The target is a toxin of the RelE/ParE family, from a type II toxin-antitoxin system of Gemmatimonadaceae. Its sequence is: MIEIRWTEHAFENLRGIHAQIALSSPAVAREVAARLWESVGQLRHFPDSGRMVPERRAPDLRELVLPPYRLVYRRHEAVVEILTVFHGTMRFPRRLPGEAR

The starting design, an 83-residue minibinder, has the sequence: MTEADRLSVVLSALTAAAAGRRTARVVDSDGRERVAQLVSARLRQEDVEATAVAQNVATGRAEEVTMTGRGEIRVIKPARPVQ

A model of the two together, with the target as the first chain:
């Protein structure tokens, strides 16, 4: 059974996306947040359905492309850890949650 | 209420709390007011919860609280200000 964990960083990304859209349309914000959330929920059943992140050479890093967003997660044996969610027009984050300083 | 609706309610509440530098107020079940600022968030499998640091308006004390998709607020413990 696969456990889904949202990092604090990724959850803050989701909150920020919702908040920005909600300034113009609360209904759209709800739909976008729900879509991101539900797509992550599908990883419980299909944890390897995401693609390898092209910006990194890490075999355990995968992403869901949910236009206009990219959602990056790390795949472990029994855990999918959601690391970051960002708009696909932005630069890939320089650091991901859990990377050492 | 659907999971999507609960998520949106929690995200909206957290956004208002994060903007609470302009006196966003949250009232607990005892009627005590707080000014909330996001500290951390955790999603639970069957319920969407978030944790915030809230300042009690009457006492000035910082407290850690949990907010749920139904708008419940529970004080977990006193919180420390960030220095």
């Amino acid at each position: 059974m696969i456990e889904i964990r949202w990092t604090e960083h990724a959850f803050e990304n989701l909150r920020g996306i919702h908040a920005q859209i909600a300034l113009s349309s609360p209904a759209v914000a709800r739909e976008v947040a729900a879509r991101l959330w539900e797509s992550v929920g599908q990883l419980r059943h299909f944890p390897d359905s995401g693609r390898m992140v092209p910006e990194r050479r890490a075999p355990d890093l995968r992403e869901l492309v949910l236009p206009p967003y990219r959602l990056v997660y790390r795949r472990h044996e029994a855990v999918v850890e959601i690391l970051t969610v960002f708009h696909g027009t932005m630069r890939f984050p320089r650091r991901l949650p859990g990377e050492a300083r | 209420m659907t999971e999507a609706d609960r998520l949106s309610v929690v995200l909206s509440a957290l956004t208002a709390a994060a903007a609470g530098r302009r006196t966003a107020r949250v009232v607990d079940s005892d009627g005590r007011e707080r000014v909330a600022q996001l500290v951390s968030a955790r999603l639970r499998q069957e319920d969407v919860e978030a944790t915030a640091v809230a300042q009690n308006v009457a006492t000035g004390r910082a407290e850690e609280v949990t907010m749920t998709g139904r708008g419940e607020i529970r004080v977990i413990k006193p919180a420390r200000p960030v220095q």

The site on the toxin comprises a helical stretch bearing Phe11, Leu14, Arg15, His18 and Ala19, another running from Arg30 through Trp37 and Glu38, and neighbouring strand residues. All structures and outcomes here are computed rather than measured, with the effect of each substitution inferred from a prediction of the complex. Each mutant is made from, and compared with, the current lead. At the outset this is the starting design, which cannot be placed on the target with confidence.

The Glu3Arg mutant shows better predicted binding and becomes the current lead. The new arginine, near the start of the binder's first helix, only grazes target Trp37, which hardly explains the gain. Reversing the charge may suit a surface that includes the acidic target residue Glu38, although no salt bridge to it appears in this model.

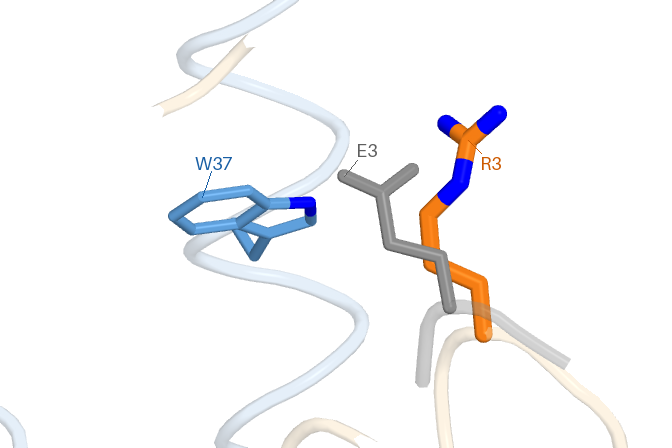
Glu3Arg beside target Trp37, with the old side chain in gray, the new one in orange and the target residue in blue. In every panel, a dashed line is a polar contact in that particular model; a bond that most other predictions lack is treated as absent in the text.

Thr15Ile yields a binder predicted to grip the target far less firmly than the current lead. Binder Thr15, in the first helix, hydrogen-bonds to target Arg15 and rests against Ala19, whereas the mutant has no reliable placement. Isoleucine keeps the branched shape of threonine but is larger and lacks the hydroxyl, so either crowding or the missing hydrogen bond could be responsible.

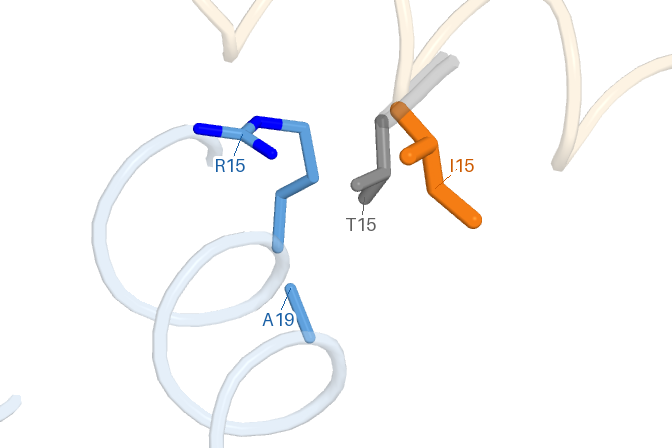
Thr15Ile laid onto the earlier design's pose, with target Arg15 and Ala19.

With Ala18Lys, predicted affinity improves, and the substitution is carried forward. The alanine in the binder's first helix scarcely reaches target Arg15, while lysine lies against it despite their like charges. Contact along the lysine's hydrocarbon stem may outweigh the repulsion. Further along the helix, binder Thr2 gains a hydrogen bond to target Arg30, and binder Leu7 meets target Leu14.

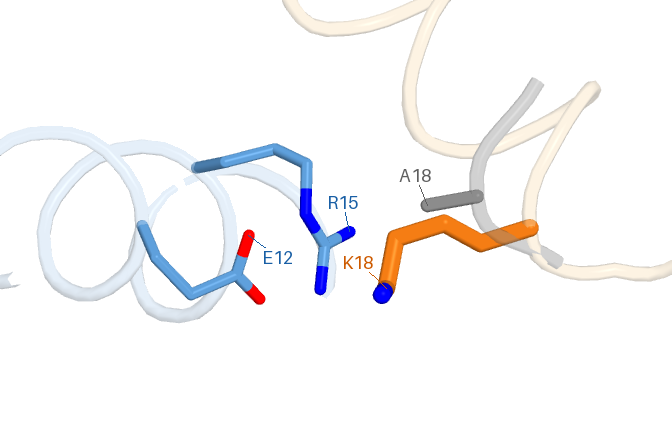
Ala18Lys with target Glu12 and Arg15.

The Leu7Phe mutant shows much poorer predicted binding. Binder Leu7 projects from the first helix into a hydrophobic patch formed by target Leu14, Ala33 and Trp37, and with phenylalanine the arrangement of the complex becomes uncertain. Both side chains are nonpolar, which suggests that the patch selects for shape and cannot readily accept a broad, rigid ring.

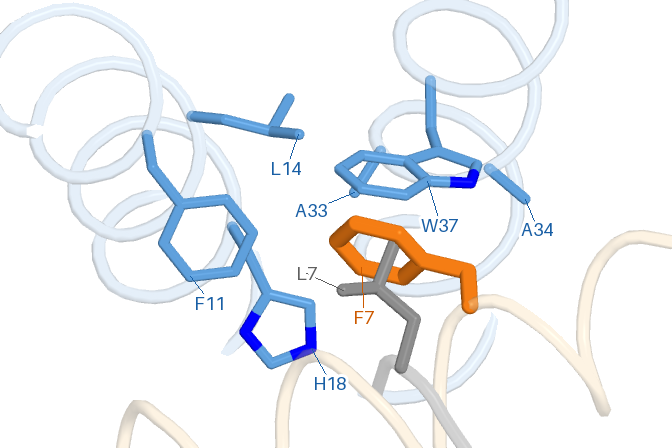
Leu7Phe among target Phe11, Leu14, His18, Ala33, Ala34 and Trp37.

Ser12Pro gives a binder expected to hold the target far more weakly. Binder Ser12 makes only glancing contact with target His18, yet the mutant cannot be positioned with any assurance. The likely cause lies in the backbone: proline has no amide hydrogen to donate and tends to kink a helix, here the one that presents the binder's main contacts.

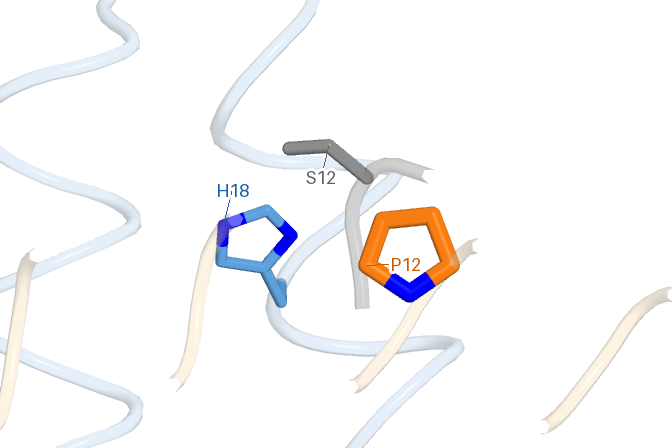
Ser12Pro next to target His18.

For Val48Arg, computed affinity falls below that of the current lead. Valine, in the binder's third strand, brushes target Trp37; arginine instead brushes Glu38 without forming a salt bridge. Binder Arg3 and Leu7 lose their packing against target Trp37 and Leu14, respectively, while binder Leu11 picks up Leu14 and binder Gln45 moves from target Arg44 to Trp37. The long, charged side chain seems to rearrange the interface while adding little of its own.

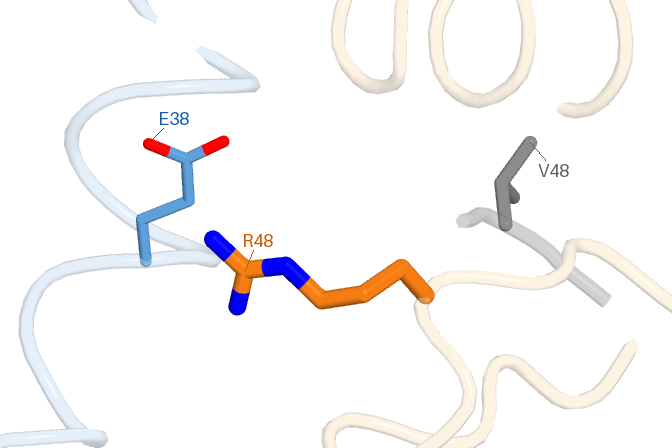
Val48Arg near target Glu38, with the old binder laid onto the new pose.

The Arg44Lys mutant shows essentially unchanged predicted binding and is not adopted. At this position in the binder's second strand, either side chain only skims target Trp37. An exchange that preserves both the charge and a marginal contact plausibly makes little difference.

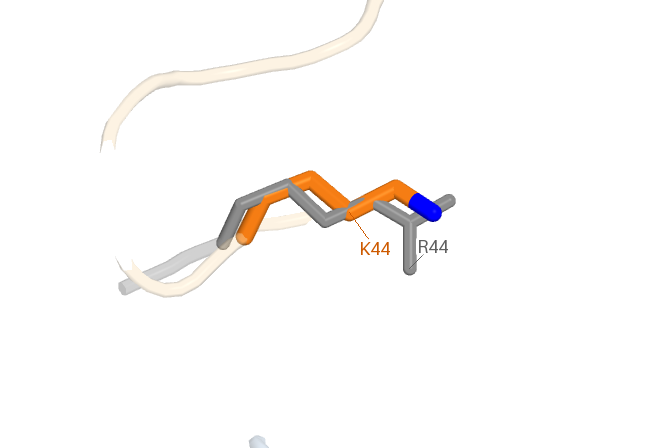
Arg44Lys on the binder, with no target residue close enough to be drawn.

Lys18Trp yields a binder modelled to grip about as firmly as the current lead, so lysine stays. Tryptophan maintains the packing against target Arg15, removes the pairing of like charges and adds a hydrogen bond to target Glu12. Binder Leu11 replaces Leu7 against target Leu14, and binder Gln45 trades its contact with target Arg44 for hydrogen bonds to Trp6 and the backbone of Trp37. These changes bring no net advantage, perhaps because lysine already supplies enough surface to cover the target's Arg15.

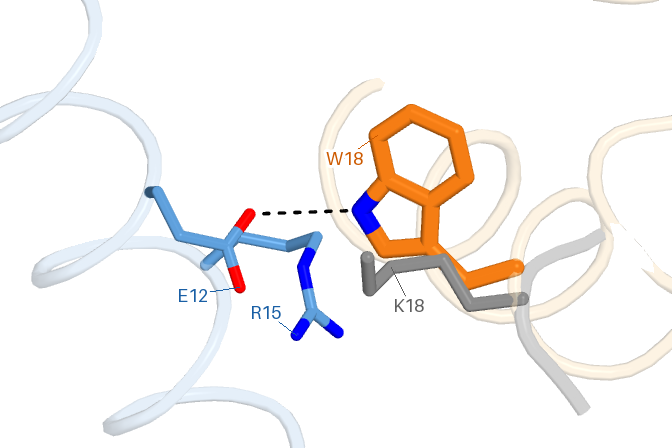
Lys18Trp with target Glu12 and Arg15.

With Ser8Tyr, predicted affinity drops sharply. Binder Ser8, in the first helix, hydrogen-bonds to target His18 and sits against Arg30; with tyrosine, no dependable model of the complex emerges. Tyrosine also has a hydroxyl, but carries it at the far end of a ring, probably too distant for the same bond and too bulky for so close an approach.

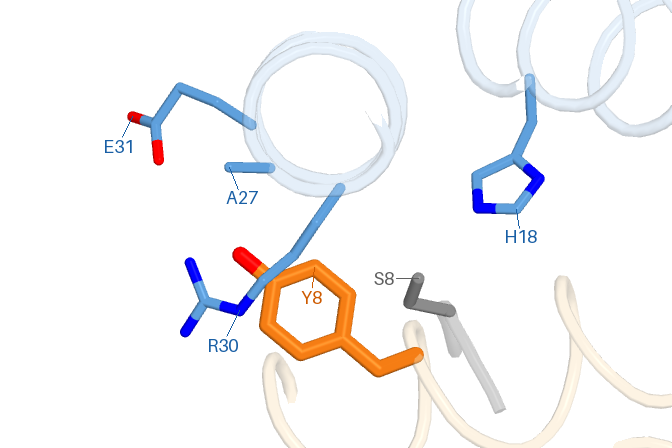
Ser8Tyr laid onto the earlier design's pose, with target His18, Ala27, Arg30 and Glu31.

The Leu11Gln mutant shows far poorer computed binding. Binder Leu11 lies in the middle of the first helix, nestled against target Phe11, Arg15 and His18, and its replacement leaves the binder's position unresolved. Glutamine is of similar size, but burying its amide presumably costs hydrogen bonds to water that this surface does not repay.

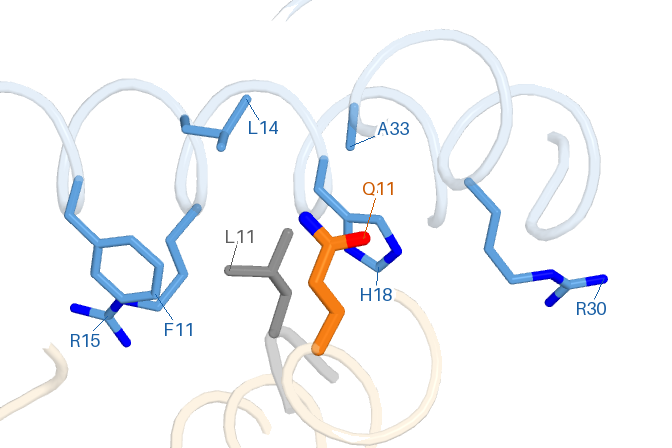
Leu11Gln among target Phe11, Leu14, Arg15, His18, Arg30 and Ala33.

Leu7Lys produces a binder predicted to hold the target much less firmly. The leucine's fit against target Leu14, Ala33 and Trp37 gives way to a poorly defined complex. Lysine is flexible where phenylalanine is rigid, but it lacks the branched tip of leucine and would bring a charge into a nonpolar patch, which is likely to be costly.

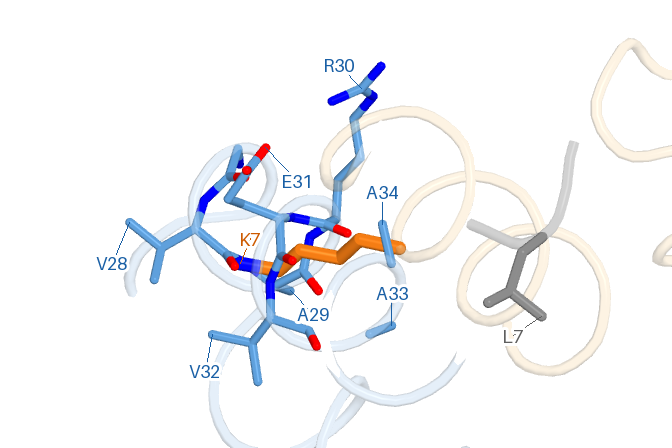
Leu7Lys laid onto the earlier design's pose, with target residues Ala27 through Ala34.

Ala24Phe roughly retains the predicted affinity of the current lead and is not carried forward. Neither residue at this position in the binder's first strand makes lasting contact with the target. The added bulk appears to be tolerated because it lies outside the interface.

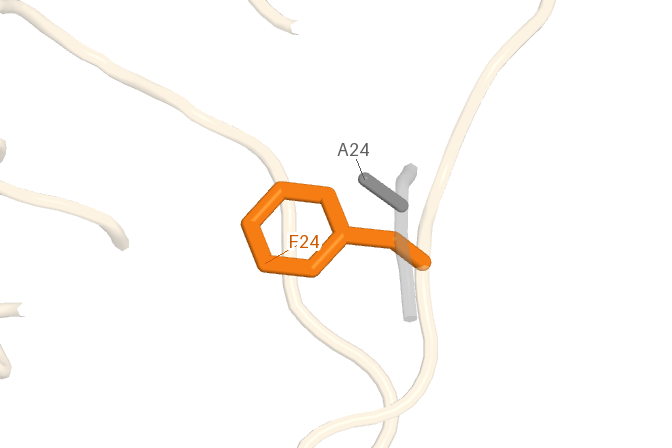
Ala24Phe, with no target residue near enough to be drawn.

The Leu11Ile mutant shows much weaker binding in the prediction. Where binder Leu11 fits against target Phe11, Arg15 and His18, its isomer supports no trustworthy placement. Isoleucine branches closer to the backbone, which alters its reach and suits a helix less well. Taken with Leu11Gln, this suggests that the position needs the shape of leucine as well as its hydrophobicity.

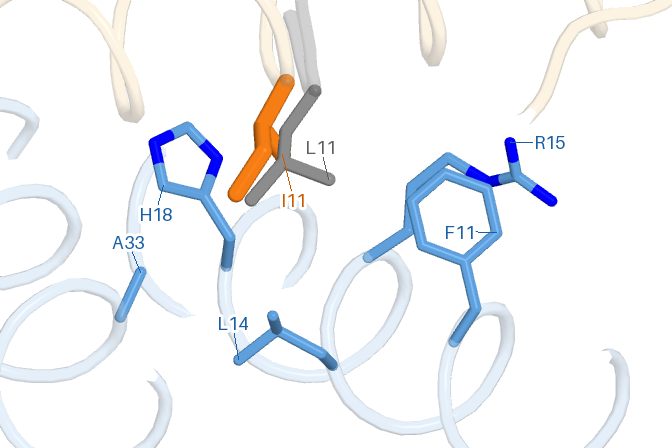
Leu11Ile among target Phe11, Leu14, Arg15, His18 and Ala33.

Thr15Tyr yields a binder whose expected grip is far looser than that of the current lead. Threonine bonds to target Arg15 while fitting against Ala19, but the mutant finds no convincing position on the toxin. Tyrosine has the hydroxyl that isoleucine lacks and also fares badly, so the requirement is probably for a compact side chain with its polar group near the backbone.

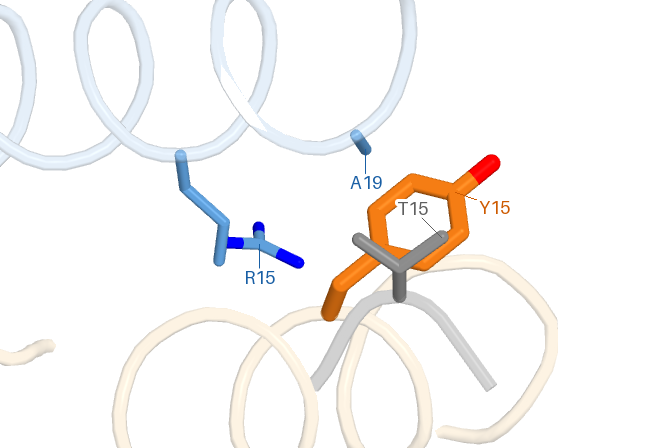
Thr15Tyr with target Arg15 and Ala19.

For Leu7Tyr, modelled affinity is greatly diminished. Once again, removing the leucine that contacts target Leu14, Ala33 and Trp37 leaves the binding mode in doubt. Tyrosine combines the bulk of a ring with a polar tip, so the outcome agrees with the inference that this patch prefers a moderately sized aliphatic residue.

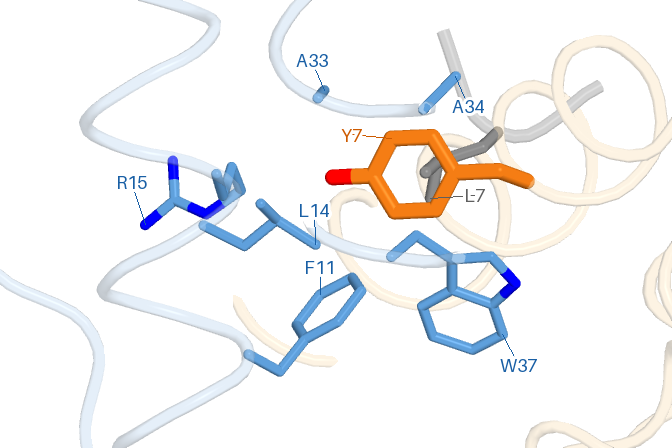
Leu7Tyr among target Phe11, Leu14, Arg15, Ala33, Ala34 and Trp37.

The Lys18Asp mutant shows poorer predicted binding. Aspartate still touches target Arg15 and turns the like-charge pairing into a salt bridge, so the local contacts do not explain the decline. Binder Leu7 loses target Leu14, but that also happens in Lys18Trp without penalty. One reading consistent with alanine, lysine, tryptophan and aspartate is that reach and nonpolar surface matter more here than complementary charge.

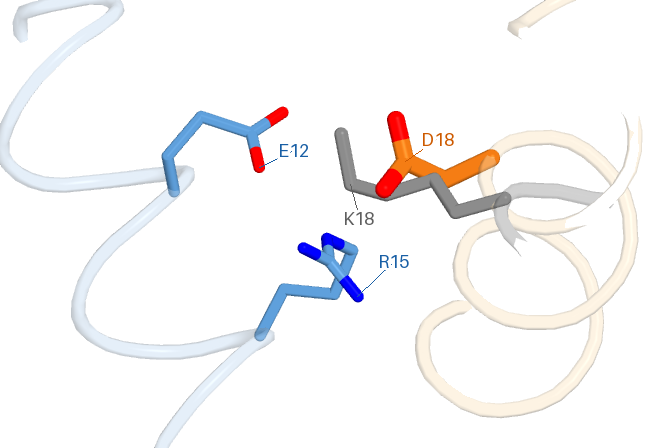
Lys18Asp with target Glu12 and Arg15.

Ala50Val yields a binder predicted to grip the target far more firmly, and it becomes the current lead. Alanine, in the binder's third strand, has no consistent target partner, whereas valine reaches the ring of target Phe11. The binder also shifts: its Leu11 meets target Leu14, its Gln45 forms a main-chain hydrogen bond with target Glu8, and its Glu46 makes a salt bridge with target Arg5. In exchange, binder Thr2, Arg3 and Leu7 give up their respective contacts with target Arg30, Trp37 and Leu14. The gain probably reflects both the added hydrophobic contact and this reseating.

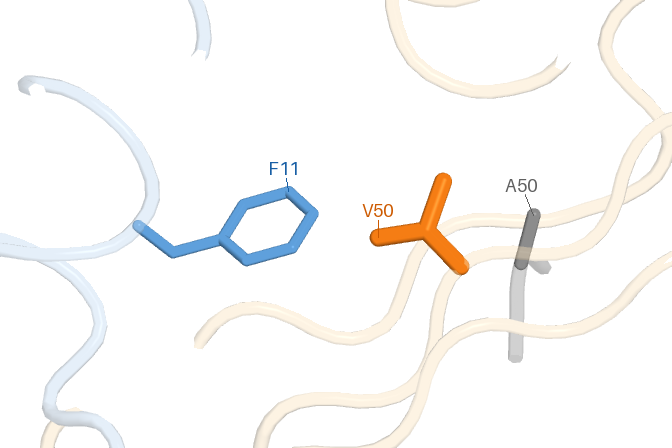
Ala50Val beside target Phe11.

The best design overall is thus Glu3Arg+Ala18Lys+Ala50Val, which has a confidently modelled interface and is predicted to bind far better than the starting design. Its sequence is: MTRADRLSVVLSALTAAKAGRRTARVVDSDGRERVAQLVSARLRQEDVEVTAVAQNVATGRAEEVTMTGRGEIRVIKPARPVQ

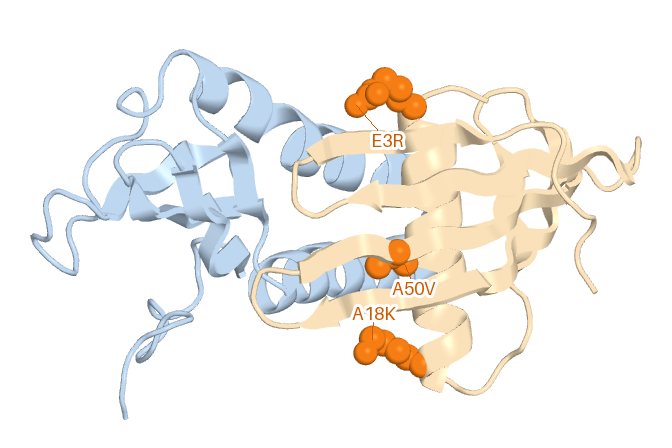
The whole final complex, with the target in pale blue, the binder in pale orange and the side chains that differ from the start as orange spheres.

Against this target, the predictions favor a closely fitted binder helix. Binder positions 7 and 11 call for leucine, the former against target Ala34 and Trp37 in the final complex, the latter against Phe11, Leu14, Arg15 and His18. Binder positions 8 and 15 call for small hydroxyl-bearing side chains that hydrogen-bond to target His18 and Arg15, respectively. Toward the ends of the helix, the models favor arginine at position 3, which finally pairs with target Glu38, and a long or broad residue such as lysine or tryptophan at position 18.

Beside the helix, they favor nonpolar cover for target Phe11, supplied by binder Val50 together with Leu14, Leu43, Val48 and Met67. Binder loop residues Glu46, Gly69 and Arg70 add polar links to target Arg5, Trp6 and Glu3, respectively, although no mutant tests their contribution. The changes to avoid in the binder, on these predictions, are rings or charge at position 7, polarity or altered branching at 11, added bulk at 8 and 15, proline within the helix, and charged residues such as Asp18 or Arg48 whose only recommendation is an opposite charge nearby.